User: How does a binder cover a site that mixes greasy side chains, acidic groups and exposed backbone? The target is an SRPBCC domain-containing protein from Actinomycetes, and the starting design is a 92-residue minibinder.

Target: MTGITADGIEIDRFFEASPAEVFEAWTTPQHFARWFGGNTIEVPLDQLDFAPEIEGTWKATMVLPDGNTINWAGDFLEIVPNERFVFTLTDNPAEPQRAAVVVTLAPANEDGVDGTLIHFSQETPGFAPDQQAAALAGWQGFLDDLLPGQA

Starting binder: SRDLEVEVRRIPGEGDEPDLLEVRVRWPDGEEDVVAASLTSDEVVVTILYDEELDVVYVMVLIGDKLILYVFREGRTPYAFYFNAENVTPPQ

The predicted pose of the binder on its target:
């Protein structure tokens, strides 16, 4: 179910691609850098440190339109190939508390088309309602660009 | 034919609710996209940038210690990033 909950945001979304293709789009640095900025905000590969493995970390630089940067960081907490992964993210690398994102993938068929149903959730403690709405819309926008040729 | 238009306005809040900053983009085909943010501070700066190659409107809104980057693309739902302004690093 896609929407805003008491504890965060949730997205259910179908992709016409295998679970392995969806998982690879999320966990391969070159693919991640392409869609994480929604193809509208630069995420330079030479400043991406992305180790999607249990106890791995990640760092990414997001270059804003005015040339300022945001320095994202997080940890990978769970990785089950083609099925599930859990990571954290923050725009303050010194911050000890970090919100979790959970993504699960399952094979699915919608209207005779084989693909993958994802369930995405992100904790949003302390978010105002407009922040939750923006985060929901933002992730949906990024997911529009997750797979090349699928908009 | 119509041009691309961006409008920013303050909408008074009701009761104890803060005022809203509304950003409205009207595309050449007449479709509109609208976003809003709560004005929790009197310190507000709005910057509007247009990328002609990507056909993307960026609206950066600084409200006190928060920076919001709105991204508008014709035919797609606008999205936003919320940052703490102190975490934004100036260019080298």
């Amino acid at each position: 179910m896609t929407g805003i909950t008491a504890d965060g945001i949730e997205i259910d979304r179908f992709f016409e691609a295998s679970p392995a293709e969806v998982f690879e789009a999320w966990t391969t640095p070159q693919h991640f850098a392409r869609w994480f900025g929604g193809n509208t905000i630069e995420v330079p590969l030479d400043q991406l440190d992305f180790a999607p493995e249990i106890e791995g970390t990640w760092k990414a630089t997001m270059v804003l339109p005015d040339g300022n940067t945001i320095n994202w960081a997080g940890d990978f907490l769970e990785i089950v190939p083609n099925e599930r992964f859990v990571f954290t993210l923050t725009d303050n690398p010194a911050e000890p508390q970090r919100a979790a994102v959970v993504v699960t993938l399952a094979p699915a068929n919608e209207d005779g088309v084989d693909g993958t149903l994802i369930h995405f959730s992100q904790e949003t403690p302390g978010f105002a309602p407009d922040q939750q709405a923006a985060a929901l819309a933002g992730w949906q926008g990024f997911l529009d660009d997750l797979l090349p040729g699928q908009a | 034919s119509r041009d691309l238009e961006v409008e920013v306005r303050r909408i008074p809040g009701e009761g104890d609710e803060p005022d809203l900053l509304e950003v409205r983009v009207r595309w050449p085909d007449g479709e509109e996209d609208v976003v809003a943010a709560s004005l929790t501070s009197d310190e507000v700066v709005v910057t509007i940038l247009y990328d002609e190659e990507l056909d993307v409107v960026y609206v950066m809104v600084l409200i006190g210690d928060k920076l919001i980057l709105y991204v508008f693309r014709e035919g797609r739902t606008p999205y936003a990033f919320y940052f703490n302004a102190e975490n934004v690093t100036p260019p080298q």

Expert: It has to bury nonpolar surface without stranding polar groups that give up their water. Every structure and binding outcome here is computed, not measured.

User: What is the first round's verdict on alanine in place of the binder's Pro91?

Expert: Very unfavourable; predicted binding drops sharply. Proline rests against target Gly67 and Asn68, and the variant has no reliable binding pose. The ring may steady the binder's tail in this design.

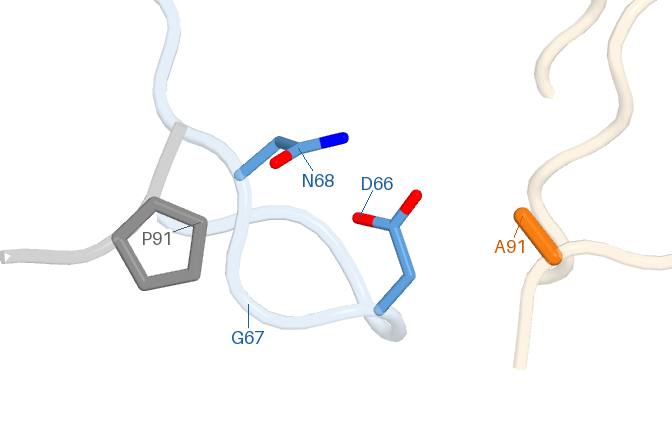
Alanine in place of Pro91, overlaid on the earlier pose near target Asp66, Gly67 and Asn68, with the old side chain gray, the new orange and the target's residues blue. These views use one predicted model apiece and draw its polar contacts as dashes; the discussion ignores those that don't recur across predictions.

User: With alanine in place of Val59, does the binder become less sticky?

Expert: No, it is predicted to be stickier, and becomes the running best. Neither side chain keeps contact with the target, so the effect is presumably indirect. Binder Ala80 gains contact with target Ala134, while binder Tyr79 leaves target Phe142.

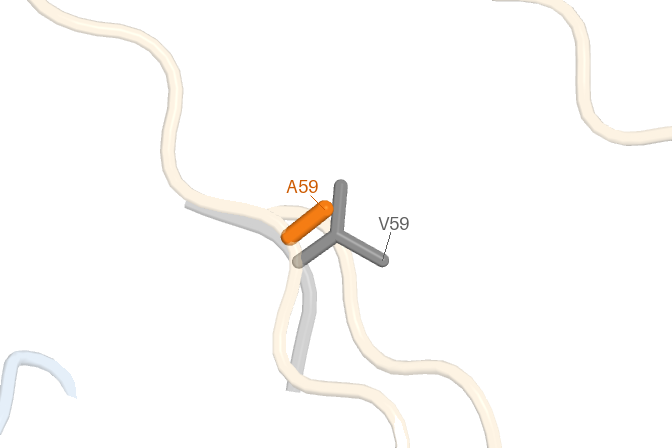
Alanine in place of Val59, with no target residue close enough to draw.

User: What does tyrosine in place of Val71 do to affinity?

Expert: It reduces predicted affinity. Valine touches target Thr40, and tyrosine reaches Ile41 too. However, binder Tyr79 trades its hydrogen bonds with target Gly37 and Thr40 for one with Asp144, suggesting that the larger ring displaces its neighbour.

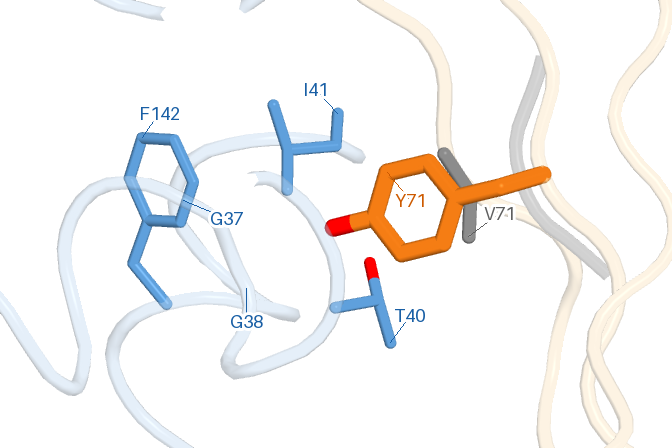
Tyrosine in place of Val71, near target Gly37, Thr40 and Ile41.

User: Characterise the outcome of phenylalanine in place of Leu49 together with lysine in place of Asn87.

Expert: Severely impaired binding is predicted, with no dependable pose. Leu49 lies against target Pro65 and Asp66, while Asn87 hydrogen-bonds to target Asp91. Either substitution could be responsible.

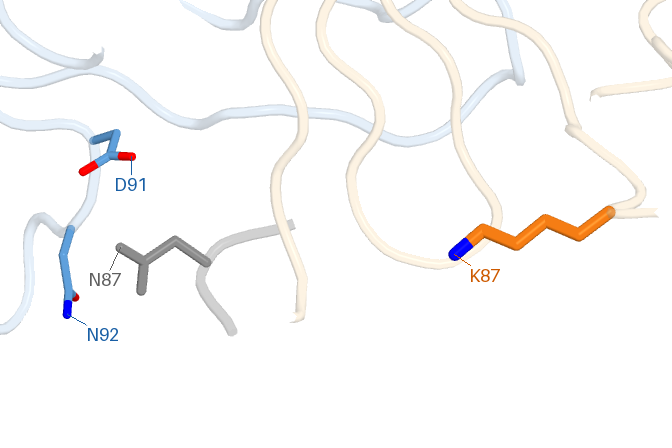
Lysine in place of Asn87, overlaid on the earlier pose near target Asp91 and Asn92.

User: Relative to the running best, does leucine in place of Tyr58 bind tighter or looser?

Expert: Much looser, by prediction. Tyrosine hydrogen-bonds to the backbone of target Thr40 and packs against Thr40, Ile41 and Pro65. Leucine, shorter and lacking a hydroxyl, keeps only Pro65. Binder Leu49 also loses its contacts, so the tyrosine may anchor the surrounding patch.

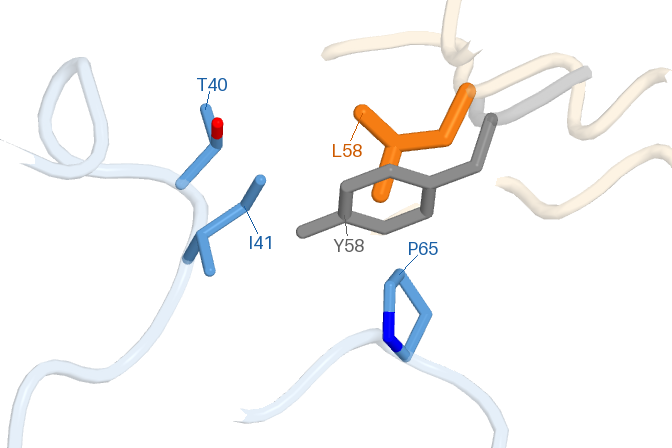
Leucine in place of Tyr58, near target Thr40, Ile41 and Pro65.

User: Is phenylalanine in place of Leu69, with glutamate in place of Phe81, a help or a hindrance?

Expert: A major predicted hindrance, leaving no credible pose. Leu69 contacts target Ile41 and Pro65; Phe81 contacts target Ile41, Met62 and Phe142. Burying a charge there is probably costly, though crowding at position 69 could contribute.

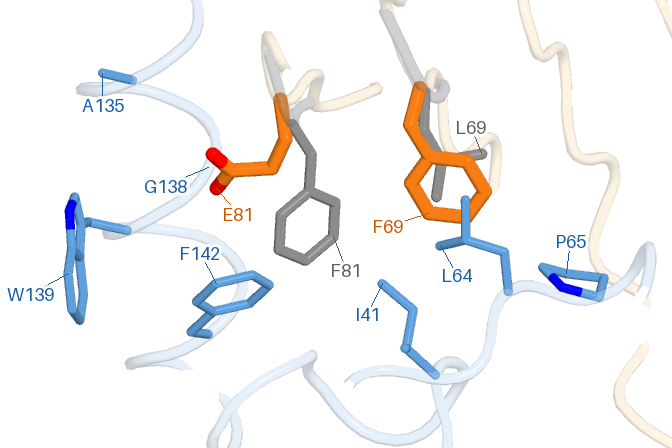
Phenylalanine in place of Leu69 and glutamate in place of Phe81, near target Ile41, Pro65 and Phe142.

User: What is your verdict on lysine in place of Val71 plus glutamate in place of Pro78?

Expert: Strongly unfavourable in the prediction, and the pose becomes uncertain. Val71 meets target Thr40, while Pro78 only grazes target Ala137. A long charged side chain may fit poorly, or losing proline may loosen the loop; this round cannot separate them.

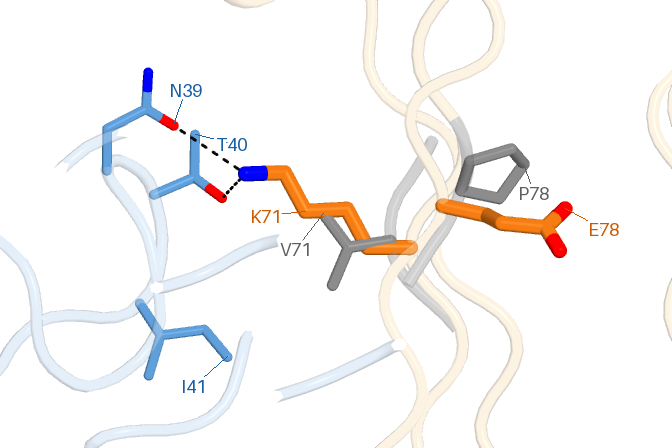
Lysine in place of Val71 and glutamate in place of Pro78, near target Asn39, Thr40 and Ile41.

User: Do glutamate in place of Leu20 and isoleucine in place of Arg73 make it less sticky?

Expert: Yes, far less sticky as modelled, with no settled pose. Arg73 forms a salt bridge with target Asp145 and a hydrogen bond to the Gly38 backbone; isoleucine's side chain can do neither. Leu20 has no lasting target contact, but a charge there might disturb the fold.

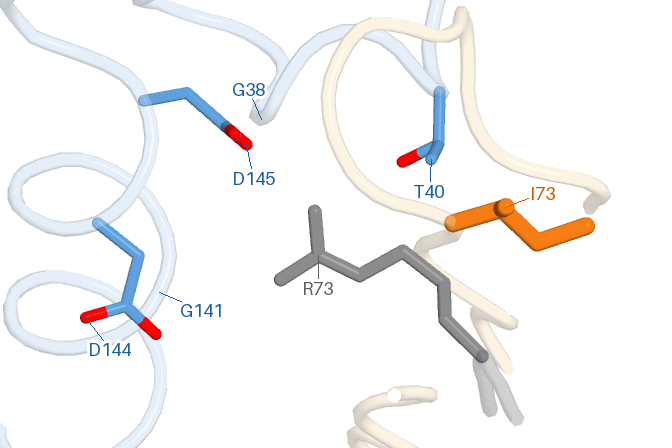
Isoleucine in place of Arg73, overlaid on the earlier pose near target Gly38, Thr40 and Asp145.

User: What does alanine in place of Val71 do to affinity?

Expert: It lowers computed affinity. Alanine scarcely reaches target Thr40, and binder Tyr79 moves against Gly38 and Thr40 on the target. Since tyrosine also fares worse at position 71, valine's intermediate size seems to suit the space.

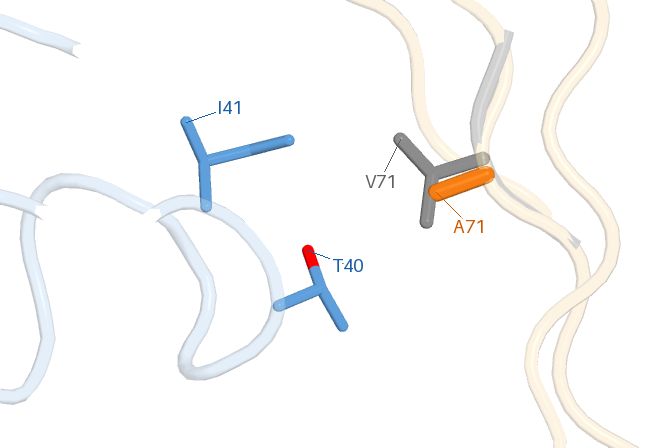
Alanine in place of Val71, near target Thr40 and Ile41.

User: Characterise glutamine in place of Leu69 combined with leucine in place of Phe83.

Expert: Predicted binding is heavily impaired, and no trustworthy pose emerges. Glutamine brings a polar group to the spot beside target Ile41 and Pro65, while leucine removes the ring covering target Leu64, Ile70 and Trp72. Both plausibly weaken nonpolar packing.

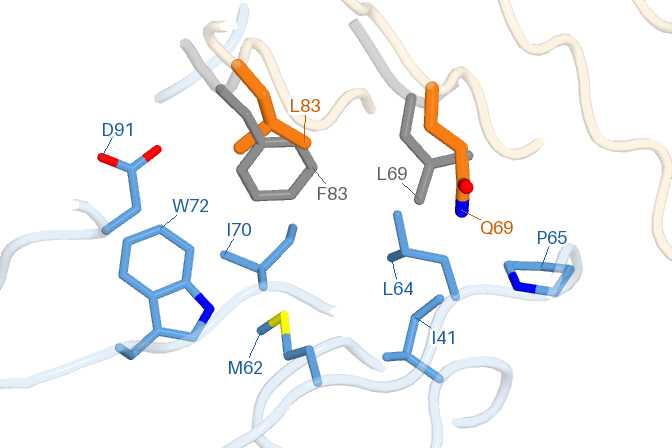
Glutamine in place of Leu69 and leucine in place of Phe83, near target Ile41, Pro65, Leu64, Ile70 and Trp72.

User: Is the variant with leucine in place of Phe81 tighter or looser?

Expert: Neither; predicted affinity roughly matches the running best, which stays. Leucine keeps target Ile41 and Phe142 but loses Met62. Binder Tyr79 regains target Phe142, perhaps compensating.

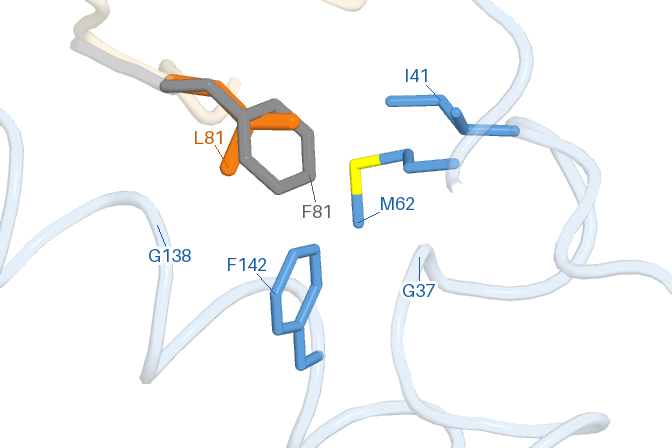
Leucine in place of Phe81, near target Ile41, Met62 and Phe142.

User: Does proline in place of Arg2, with alanine in place of Pro91, help or hinder?

Expert: It is a predicted help, and both substitutions enter the running best. Position 2 stays clear of the target. Ala91 still touches target Gly67 and adds a backbone hydrogen bond to Asn68, perhaps using the NH that proline lacks. Yet this alanine fares badly in the first round, without Pro2 or Ala59, so it cannot take sole credit.

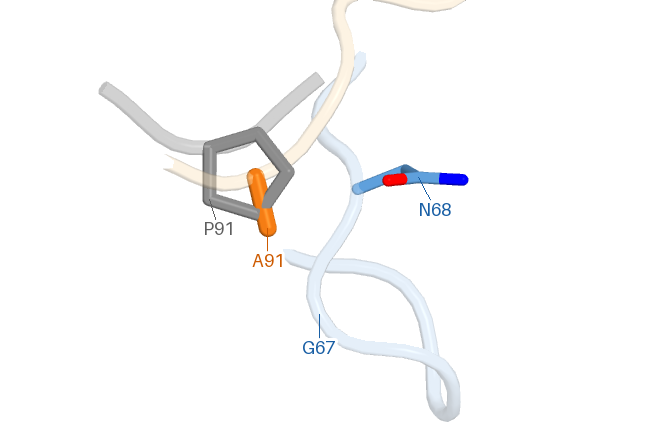
Alanine in place of Pro91, near target Gly67 and Asn68.

User: On this background, what is the verdict on leucine in place of Phe81?

Expert: Favourable; predicted binding rises, and leucine is carried forward. It gives up target Gly37 and Ile41 but retains Met62 and Phe142. Binder Val56 and Tyr79 gain target Thr40 and Phe142 respectively, while binder Val71 loses Thr40. The smaller side chain may let its neighbours settle, though the benefit depends on background.

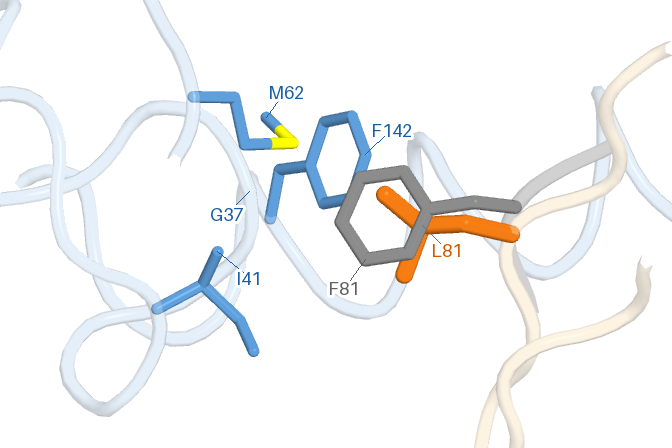
Leucine in place of Phe81, near target Gly37, Ile41, Met62 and Phe142.

User: With arginine in place of Asn87, is the binder less sticky?

Expert: Yes, it is expected to be much less sticky, and no convincing pose remains. Asparagine hydrogen-bonds to target Asp91 and nestles against Asn92. Opposite charge is apparently not enough; arginine may be too long.

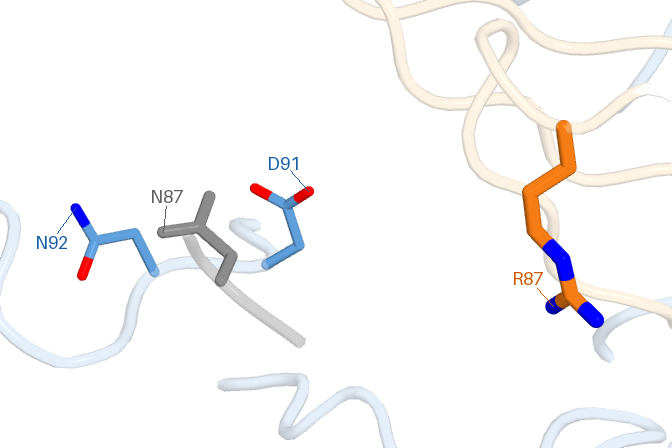
Arginine in place of Asn87, overlaid on the earlier pose near target Asp91 and Asn92.

User: What does alanine in place of Asn87 do to affinity?

Expert: It greatly reduces predicted affinity, again without a reliable pose. Alanine's side chain cannot hydrogen-bond to target Asp91. Together with the arginine result, this suggests a need for a short polar group.

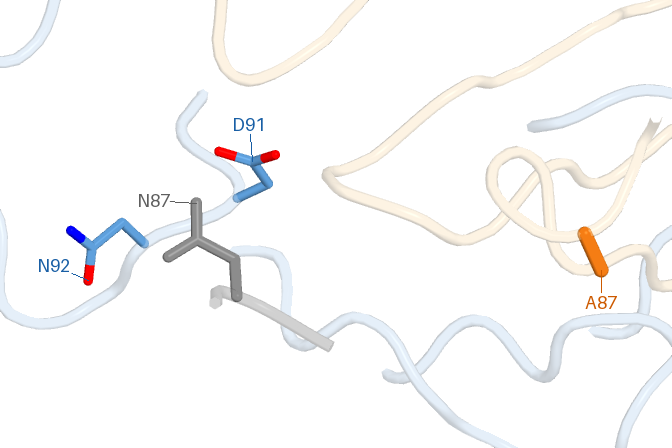
Alanine in place of Asn87, overlaid on the earlier pose near target Asp91 and Asn92.

User: Characterise the outcome of alanine in place of Leu67.

Expert: Impaired binding, as computed. Leucine only brushes target Leu64, and alanine loses that touch. Binder Met60, Tyr82 and Phe83 also lose target Asp66, Ala134 and Trp72 respectively, so Leu67 probably props up other interface residues.

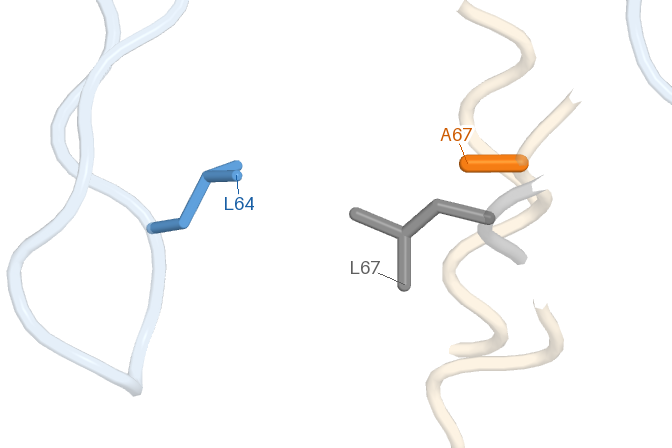
Alanine in place of Leu67, near target Leu64.

User: Does alanine in place of Arg76 give a tighter or a looser binder?

Expert: Looser, the prediction says. Arginine's salt bridges with target Asp144 and Asp145 disappear. A new one between binder Lys66 and target Asp130 apparently does not make up for them.

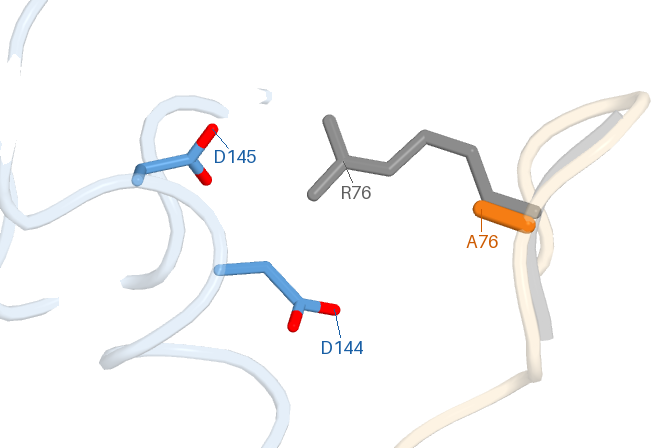
Alanine in place of Arg76, near target Asp144 and Asp145.

User: Is serine in place of Ala80, with tryptophan in place of Tyr82, a help or a hindrance?

Expert: A predicted help, and the pair joins the running best. Serine, like alanine, just skims target Ala134 and Gly138. Tryptophan keeps tyrosine's contacts with target Gln131 and Ala134 and extends to Asp130. Broader coverage of that helix is a plausible cause, but neither substitution is tested alone.

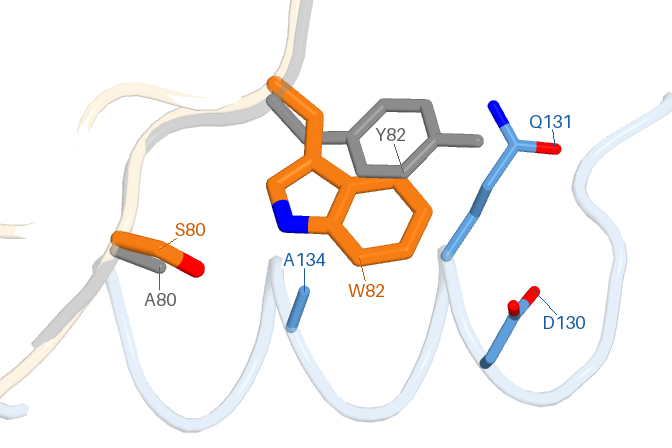
Serine in place of Ala80 and tryptophan in place of Tyr82, near target Asp130, Gln131 and Ala134.

User: Which design is best overall?

Expert: That one, carrying Pro2, Ala59, Ser80, Leu81, Trp82 and Ala91. It is predicted to bind far better than the start, with a confidently modelled interface.

Final binder: SPDLEVEVRRIPGEGDEPDLLEVRVRWPDGEEDVVAASLTSDEVVVTILYDEELDVVYAMVLIGDKLILYVFREGRTPYSLWFNAENVTPAQ

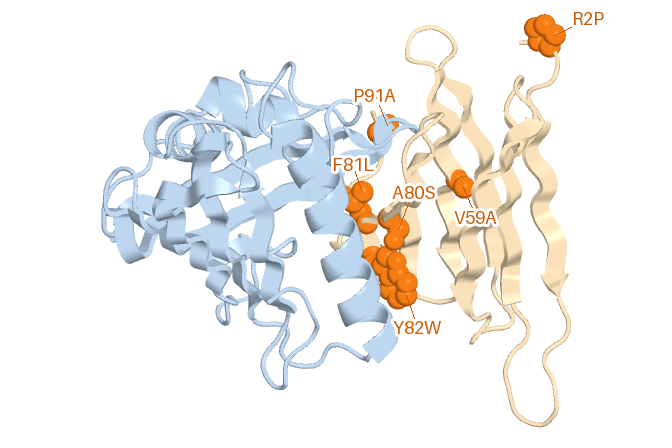
The final complex, with the target pale blue, the binder pale orange and side chains that differ from the start as orange spheres.

User: What does this target want from a binder?

Expert: The predictions favour a nonpolar centre with well-placed polar partners. Binder Tyr58 supplies a ring and a hydroxyl to the loop around target Thr40, and binder Tyr79 bonds to the target's Gly37 backbone. Binder Leu49, Met60 and Leu69 surround target Pro65. Leucine at binder position 81 suits target Met62 and Phe142, while the binder's aromatic Trp82 and Phe83 cover the target helix and the Leu64, Ile70 and Trp72 patch.

At the edges, they favour binder Arg73 and Arg76 facing target Asp145, the short amide of binder Asn87 at target Asp91, and backbone bonds from binder Thr89 and Ala91 to target Thr69 and Asn68.

They disfavour replacing Tyr58, Arg76 or Asn87, shrinking Leu67, and resizing Val71. Polar or charged groups in the nonpolar centre also look risky, although that evidence comes from paired substitutions. Positions 81 and 91 need judging afresh in each background.